Biochemist: What is the target?

Structural biologist: An ATP-dependent DNA helicase from Neoheterodontei, possibly just one domain. The site spans an exposed strand and neighbouring helices and loops.

Biochemist: The target sequence is: MDIEQQKAFDLCLEGHNVLVTGLAGTGKTLLLTIIARALKALGKHVQVTSTTGIASTAFSADLKATTIHRWSGQHDGRYEAKHTAEIIMTSPKQENTLAEIRKNDVLIIDEVSMLSRKMFDQLEQICSIVRGSKKYFGGMQIILSGDFYQLPPVPNKQYNDDG

The starting minibinder is: MLVVAVFDFEAPGELLVAIKRFFRRQAARLAREGEPGGLPSVFNPETEERRRRRRRVIREFRELLREFRRRFRRR

In silico complex, binder last:
């Protein structure tokens, strides 16, 4: 690992919330995989997420990467975070979602540049409500990864970009 | 090259918007300065001018994060 990769690894293992930015092909997916495995080896529950199903398949199967909306129960973000959290906590069909959010220690969000403000804020609120904690993300460690260097010059509704 | 930042504040989704806006503004600035490859070229620099521009972008990005840390420290 180079200096910046080692820095990211060390900070993540120390429990910090970390943002990793870089061009495609700079080894972010491999780095996140190494970090996730190291945290799991320390006994942490780690969930890797991305914005799309295709991006989640870039991770090895043992990490069980999924999309943010599948993991969190957000779907398209139509409902307020409070209502989504209530459904998660009361619906028998959401039992797995509830358990996964409550047990998780570290949430890794890949492709964060493609995530809207609304979805990010809803995710944080859902985690806080479901875990019964007003701490940031209900006390989870958050690791963000993304490429901000090739953003389109005009906001693109496909990316749900409100900037 | 990766850029690594610690965010020890309760960063709202507004931070994501600000980061996107920041990099869009940097891309526009590079275009006005005659950098044809934009941010990808600056972050894969082959010249000292591109390395200088990269250092400037990284410095200003860290300033943005410090500003957000001051605004959103502990709620």
């Amino acid at each position: 690992m180079d200096i910046e990769q080692q820095k990211a690894f060390d900070l993540c293992l120390e429990g910090h919330n970390v943002l990793v930015t870089g061009l495609a092909g700079t080894g972010k997916t491999l780095l996140l995989t190494i970090i996730a495995r190291a945290l799991k080896a320390l006994g942490k529950h780690v969930q890797v997420t991305s914005t799309t199903g295709i991006a989640s398949t870039a991770f090895s199967a043992d990490l069980k990467a999924t999309t943010i909306h599948r993991w969190s129960g957000q779907h398209d973000g139509r409902y307020e975070a409070k209502h989504t959290a209530e459904i998660i906590m009361t619906s028998p069909k959401q039992e797995n979602t509830l358990a996964e959010i409550r047990k998780n220690d570290v949430l890794i969000i890949d492709e964060v540049s493609m995530l809207s403000r609304k979805m990010f804020d809803q995710l944080e609120q859902i985690c806080s409500i479901v875990r019964g904690s007003k701490k940031y993300f209900g006390g989870m460690q958050i690791i963000l990864s993304g490429d901000f260097y090739q953003l389109p010059p005009v906001p693109n509704k496909q990316y749900n970009d409100d900037g | 090259m990766l850029v690594v930042a610690v965010f020890d504040f309760e960063a709202p989704g507004e931070l994501l918007v600000a980061i996107k806006r920041f990099f869009r503004r940097q891309a526009a600035r590079l275009a006005r300065e005659g950098e044809p490859g934009g941010l990808p070229s600056v972050f894969n620099p082959e010249t000292e001018e591109r390395r200088r521009r990269r250092r400037r972008v990284i410095r200003e990005f860290r300033e943005l994060l410090r500003e957000f840390r001051r605004r959103f420290r502990r709620r």

What kind of evidence is there?

Structural biologist: All structures and binding effects are predictions; no binder here has been made or tested. Each variant is compared with the baseline, the best design so far.

Biochemist: Does I19N with P40A leave binding intact?

Structural biologist: No, predicted binding is badly impaired, and no reliable pose emerges. Helical I19 rests on target F148, and P40 on target L23 and Q150. Polar asparagine or small alanine may cover these poorly.

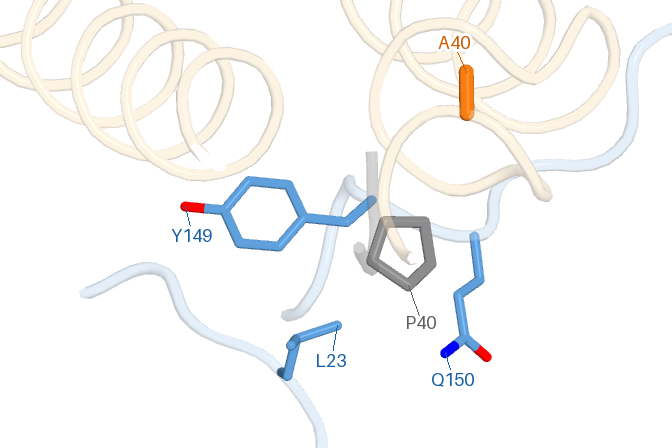
P40A on the baseline pose near target L23, Y149 and Q150, with the old side chain gray, the new orange and the target blue. Dashes in these pictures mark polar contacts in a single prediction; the text counts only contacts that most of the models share.

Biochemist: Is binding enhanced by A5V, F7V and A11G?

Structural biologist: No, it is predicted to be greatly diminished. The binder's strand loses backbone hydrogen bonds to target N17, L19 and T21, and loop residue 11 loses its bond to target Y136. Flexible glycine could unsettle that loop, but no mutation is isolated.

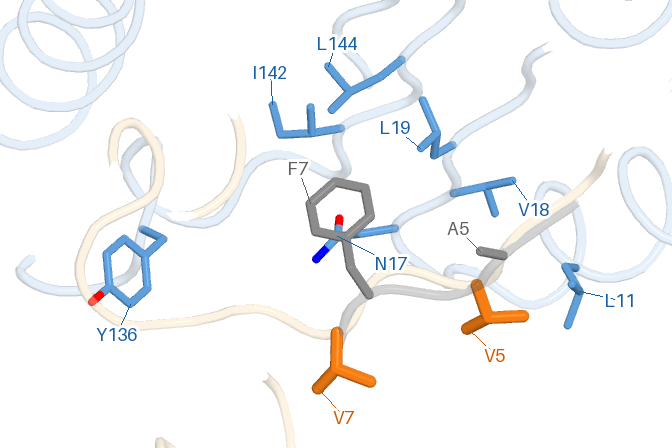
F7V and A5V near target N17, L19 and Y136.

Biochemist: What is the impact of A5E, P40L and F43M?

Structural biologist: Predicted binding strength increases, making this the baseline. E5 keeps the backbone bond to target L19, and V4 gains one to target K7. In the second helix, L40 retains target Q150 but leaves L23, while M43 replaces phenylalanine against target Y149. Flexible nonpolar side chains may fit well here, though the credit is shared.

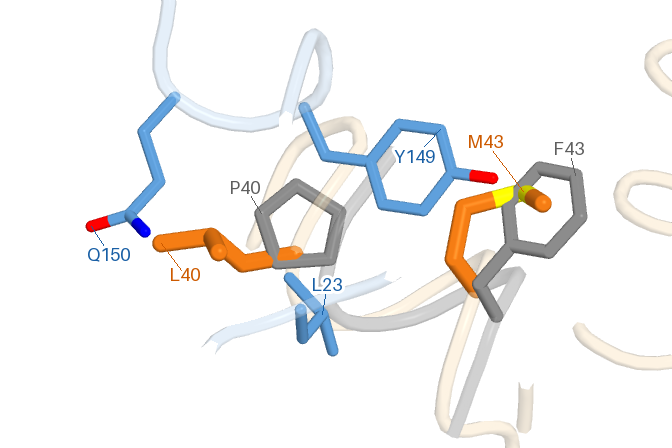
P40L and F43M near target L23, Y149 and Q150.

Biochemist: Would a variant with E10F, K20E and F23Y lose its grip?

Structural biologist: Yes, its modelled grip loosens sharply. K20, in the first helix, hydrogen-bonds to the backbone of target S113 and L115, and glutamate cannot donate those bonds. F10 only grazes target Y136, where E10 packed, while Y23 keeps phenylalanine's contacts with target F148 and Y149.

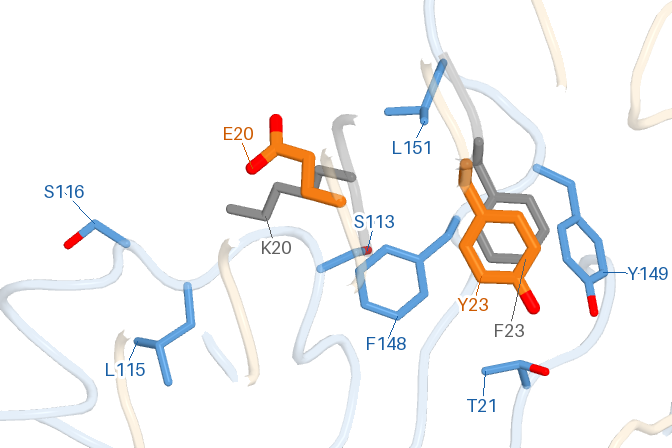
K20E and F23Y near target S113, L115, F148 and Y149.

Biochemist: Would L2E, F9N and P12L hurt its grip?

Structural biologist: Yes, predicted binding weakens and the pose shifts. N9 gains a bond to target N17, and L12 nestles against target F120 and Y136. But E2 gives up leucine's packing on target V20 and K28 and takes over V3's bonds to target T21, suggesting that the strand slips.

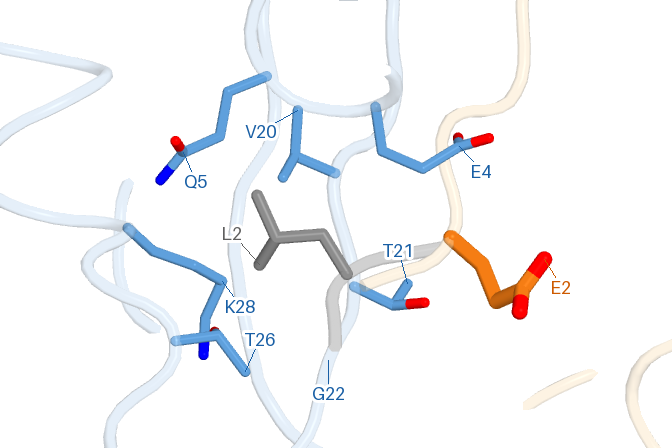
L2E near target V20, T21 and K28.

Biochemist: What would you expect from F7V with I19T?

Structural biologist: Probably stronger binding, and both join the baseline. Just past the strand, V7 keeps the backbone bond to target N17 and packing on N17, V18 and L19, giving up the ring's reach to Y136, I142 and L144. T19, branched like isoleucine, still meets target F148. The contacts don't explain the gain, but F7V is evidently tolerable in this setting.

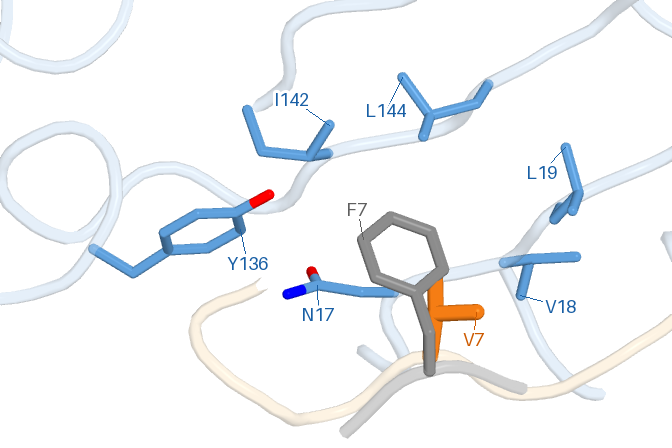
F7V near target N17, V18, L19 and Y136.

Biochemist: Does binding survive L2M, L16Y and R21E?

Structural biologist: No, predicted binding falls steeply, with no dependable pose. Helical L16 sits against target V112, L115 and F120, where tyrosine may be too bulky. R21E also puts a negative charge near target D161, and L2M alters the side chain on target V20 and K28.

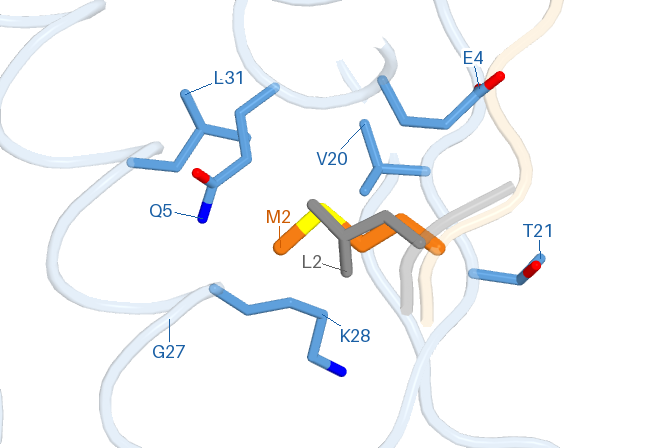
L2M near target V20, K28 and L31.

Biochemist: Do R32A and N44Q enhance binding?

Structural biologist: No, modelled binding is much diminished. Neither position, in helix and loop respectively, touches the target consistently before or after. Yet the pose shifts and binder D8 leaves target H16, so the effect may be indirect, through the binder's fold.

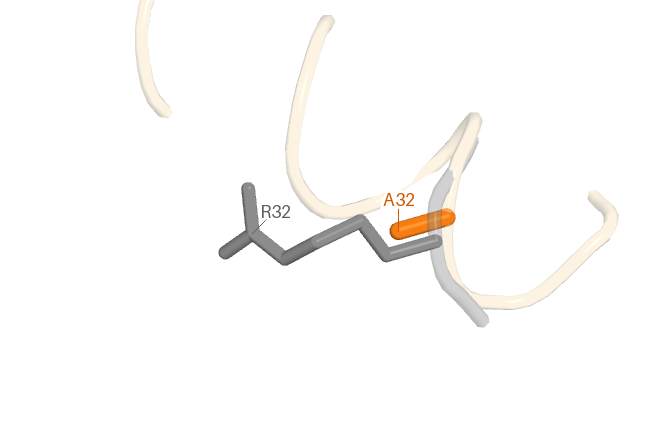
R32A, with the old binder laid onto the new pose and no target residue close enough to draw.

Biochemist: How do M1E and E10I affect binding strength?

Structural biologist: Predicted strength is essentially unaffected, so the baseline stays. Terminal M1 only brushes the target, and E1 makes no lasting contact. I10 and A11 lose their packing and hydrogen bond, respectively, to target Y136, but new packing there by A11 and P12 may compensate.

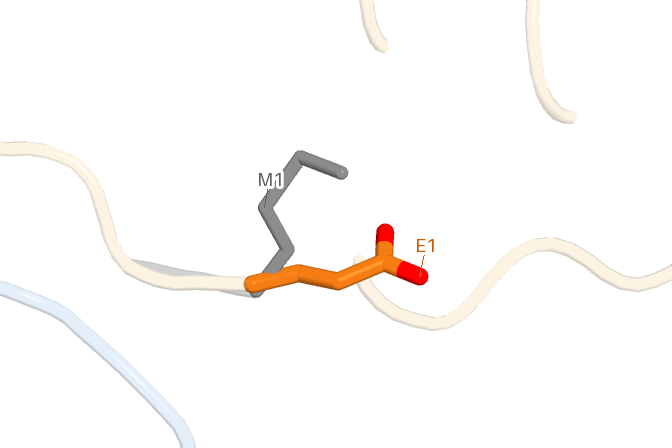
M1E, with no target residue close enough to draw.

Biochemist: Would N44Q with F61Y loosen the grip?

Structural biologist: Yes, considerably, in the prediction. F61, in the third helix, packs on target L19, which tyrosine hardly reaches; its hydroxyl may suit that nonpolar spot poorly. Q44 again makes no stable contact, but it appears in two much weaker variants, so it could be responsible too.

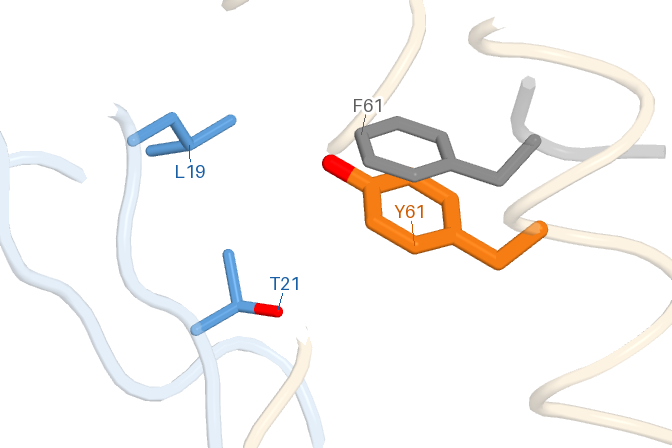
F61Y near target L19 and T21.

Biochemist: Would M1E with E35T hurt?

Structural biologist: No, predicted binding holds steady, and the baseline stands. Position 1 loses only a glancing contact with target T21 and G22, and loop position 35 stays clear of the target with either side chain.

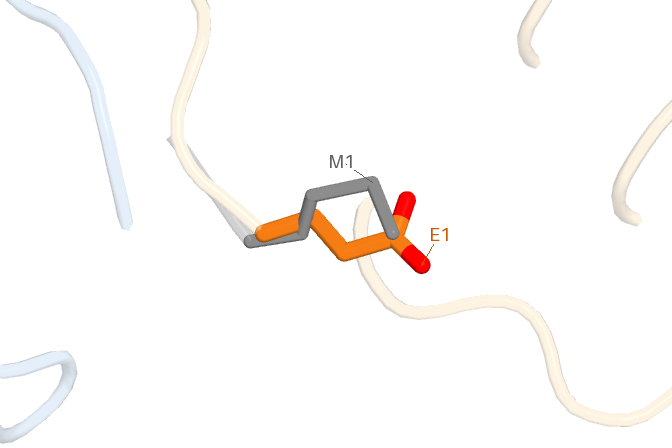
M1E, with no target residue near enough to show.

Biochemist: What should A11N and L39G do, if anything?

Structural biologist: Probably weaken binding a great deal. N11 loses alanine's backbone bond to target Y136, and G39 loses leucine's packing on target Y149. The A11 bond was lost harmlessly before, so suspicion leans toward glycine, which may also destabilize the second helix.

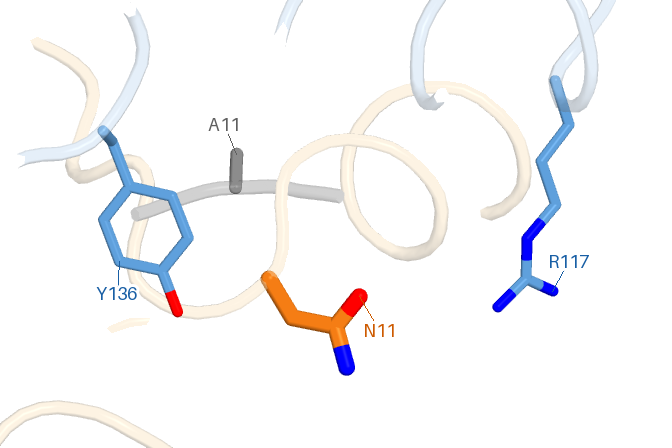
A11N near target R117 and Y136.

Biochemist: Do E14R and F23P leave binding intact?

Structural biologist: No, the prediction is far poorer, without a credible pose. Proline removes the ring lying on target F148 and Y149 and probably disrupts the first helix. R14 also brings a positive charge near target R117, which E14 just skims.

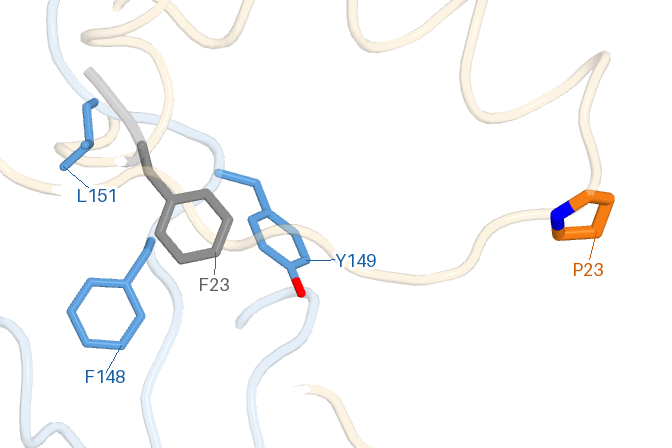
F23P on the baseline pose near target F148, Y149 and L151.

Biochemist: Is binding improved by F9A, A11S and L40I?

Structural biologist: No, it is predicted to drop heavily, and no pose is trustworthy. F9 scarcely meets target Y136 but might support the loop in which A11 bonds to it. Isoleucine, branched close to the backbone, may fit the helix beside target Q150 less well than leucine. The cause is unresolved.

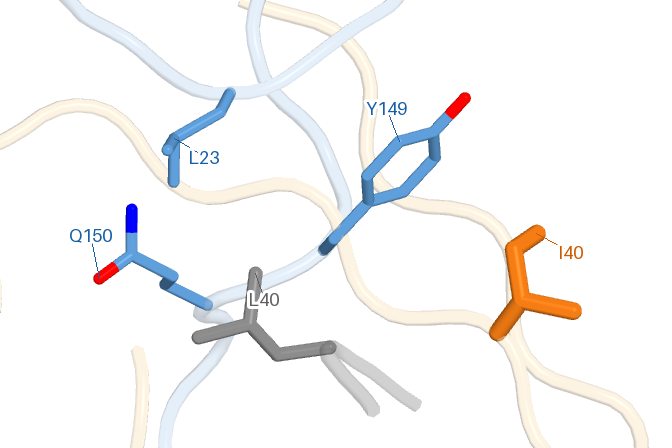
L40I on the baseline pose near target L23, Y149 and Q150.

Biochemist: What effect do L2M and K20Y have?

Structural biologist: Computed binding strength decreases greatly. M2 keeps target V20 and K28 and adds Q5, G27 and L31. Y20 still packs on target F148 but loses lysine's bond to the S113 backbone. That loss may outweigh the extra packing, although L2M has never appeared in a stronger variant either.

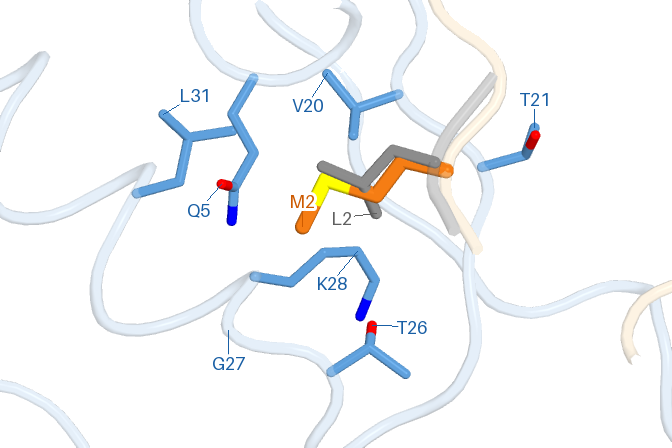
L2M near target Q5, V20, K28 and L31.

Biochemist: Would V4A, E10G and K20M cost the binder its grip?

Structural biologist: Yes, much of its predicted grip goes. In the strand, A4 bonds through its backbone to target E4 and K7 but no longer packs on them. G10 trades packing on target Y136 for a backbone bond, and D8 loses target H16. M20 has lysine's reach without its amine, so the bond to target S113 disappears again.

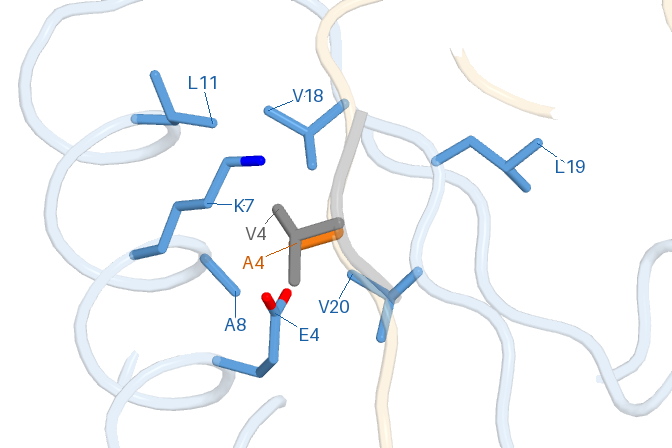
V4A near target E4, K7 and A8.

Biochemist: Would V3A with E14Q do harm?

Structural biologist: Yes, modelled binding weakens. A3 keeps its backbone pairing with target T21, and Q14 grazes target R117 as E14 did, so contacts don't explain it. Alanine's lower preference for strands, or lost attraction to that arginine, might.

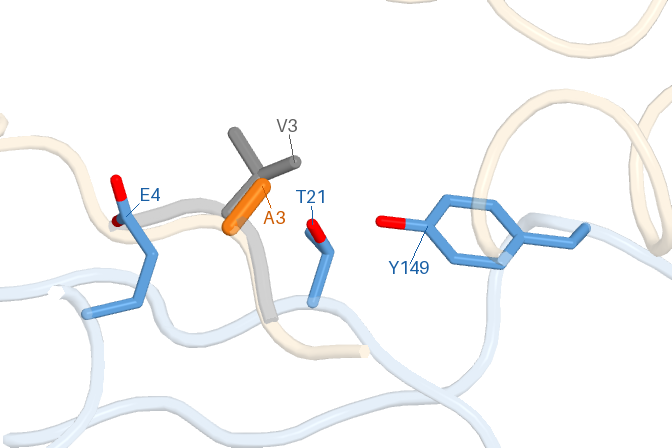
V3A near target E4, T21 and Y149.

Biochemist: Which design is best overall?

Structural biologist: The one carrying A5E, F7V, I19T, P40L and F43M, predicted to bind far better than the start, with a confidently modelled interface: MLVVEVVDFEAPGELLVATKRFFRRQAARLAREGEPGGLLSVMNPETEERRRRRRRVIREFRELLREFRRRFRRR

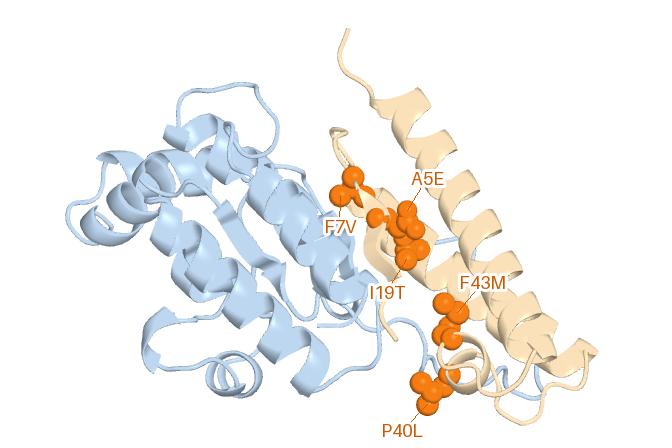
The final complex, with the target pale blue, the binder pale orange and side chains that differ from the start as orange spheres.

Biochemist: So what does this target want from a binder?

Structural biologist: The predictions favor backbone pairing of binder positions 3, 5 and 7 with target T21, L19 and N17. Nonpolar side chains at 2, 4, 6 and 7 pack alongside, D8 bonds to target H16, and F61 covers target L19. In the first helix, they favor leucine at 16 against target V112, L115 and F120, threonine at 19 against target F148, lysine at 20 to bond with target S113, and arginine at 24 opposite target D161. Target F148, Y149 and Q150 suit the nonpolar group of F23, L39, L40 and M43.

Positions 1 and 35 look tolerant. Since mutations always come in groups, the cautions are inferences: avoid replacing K20, enlarging L16, changing A11, putting proline or glycine in the contacting helices, or assuming that residues away from the interface, such as N44, are free to change.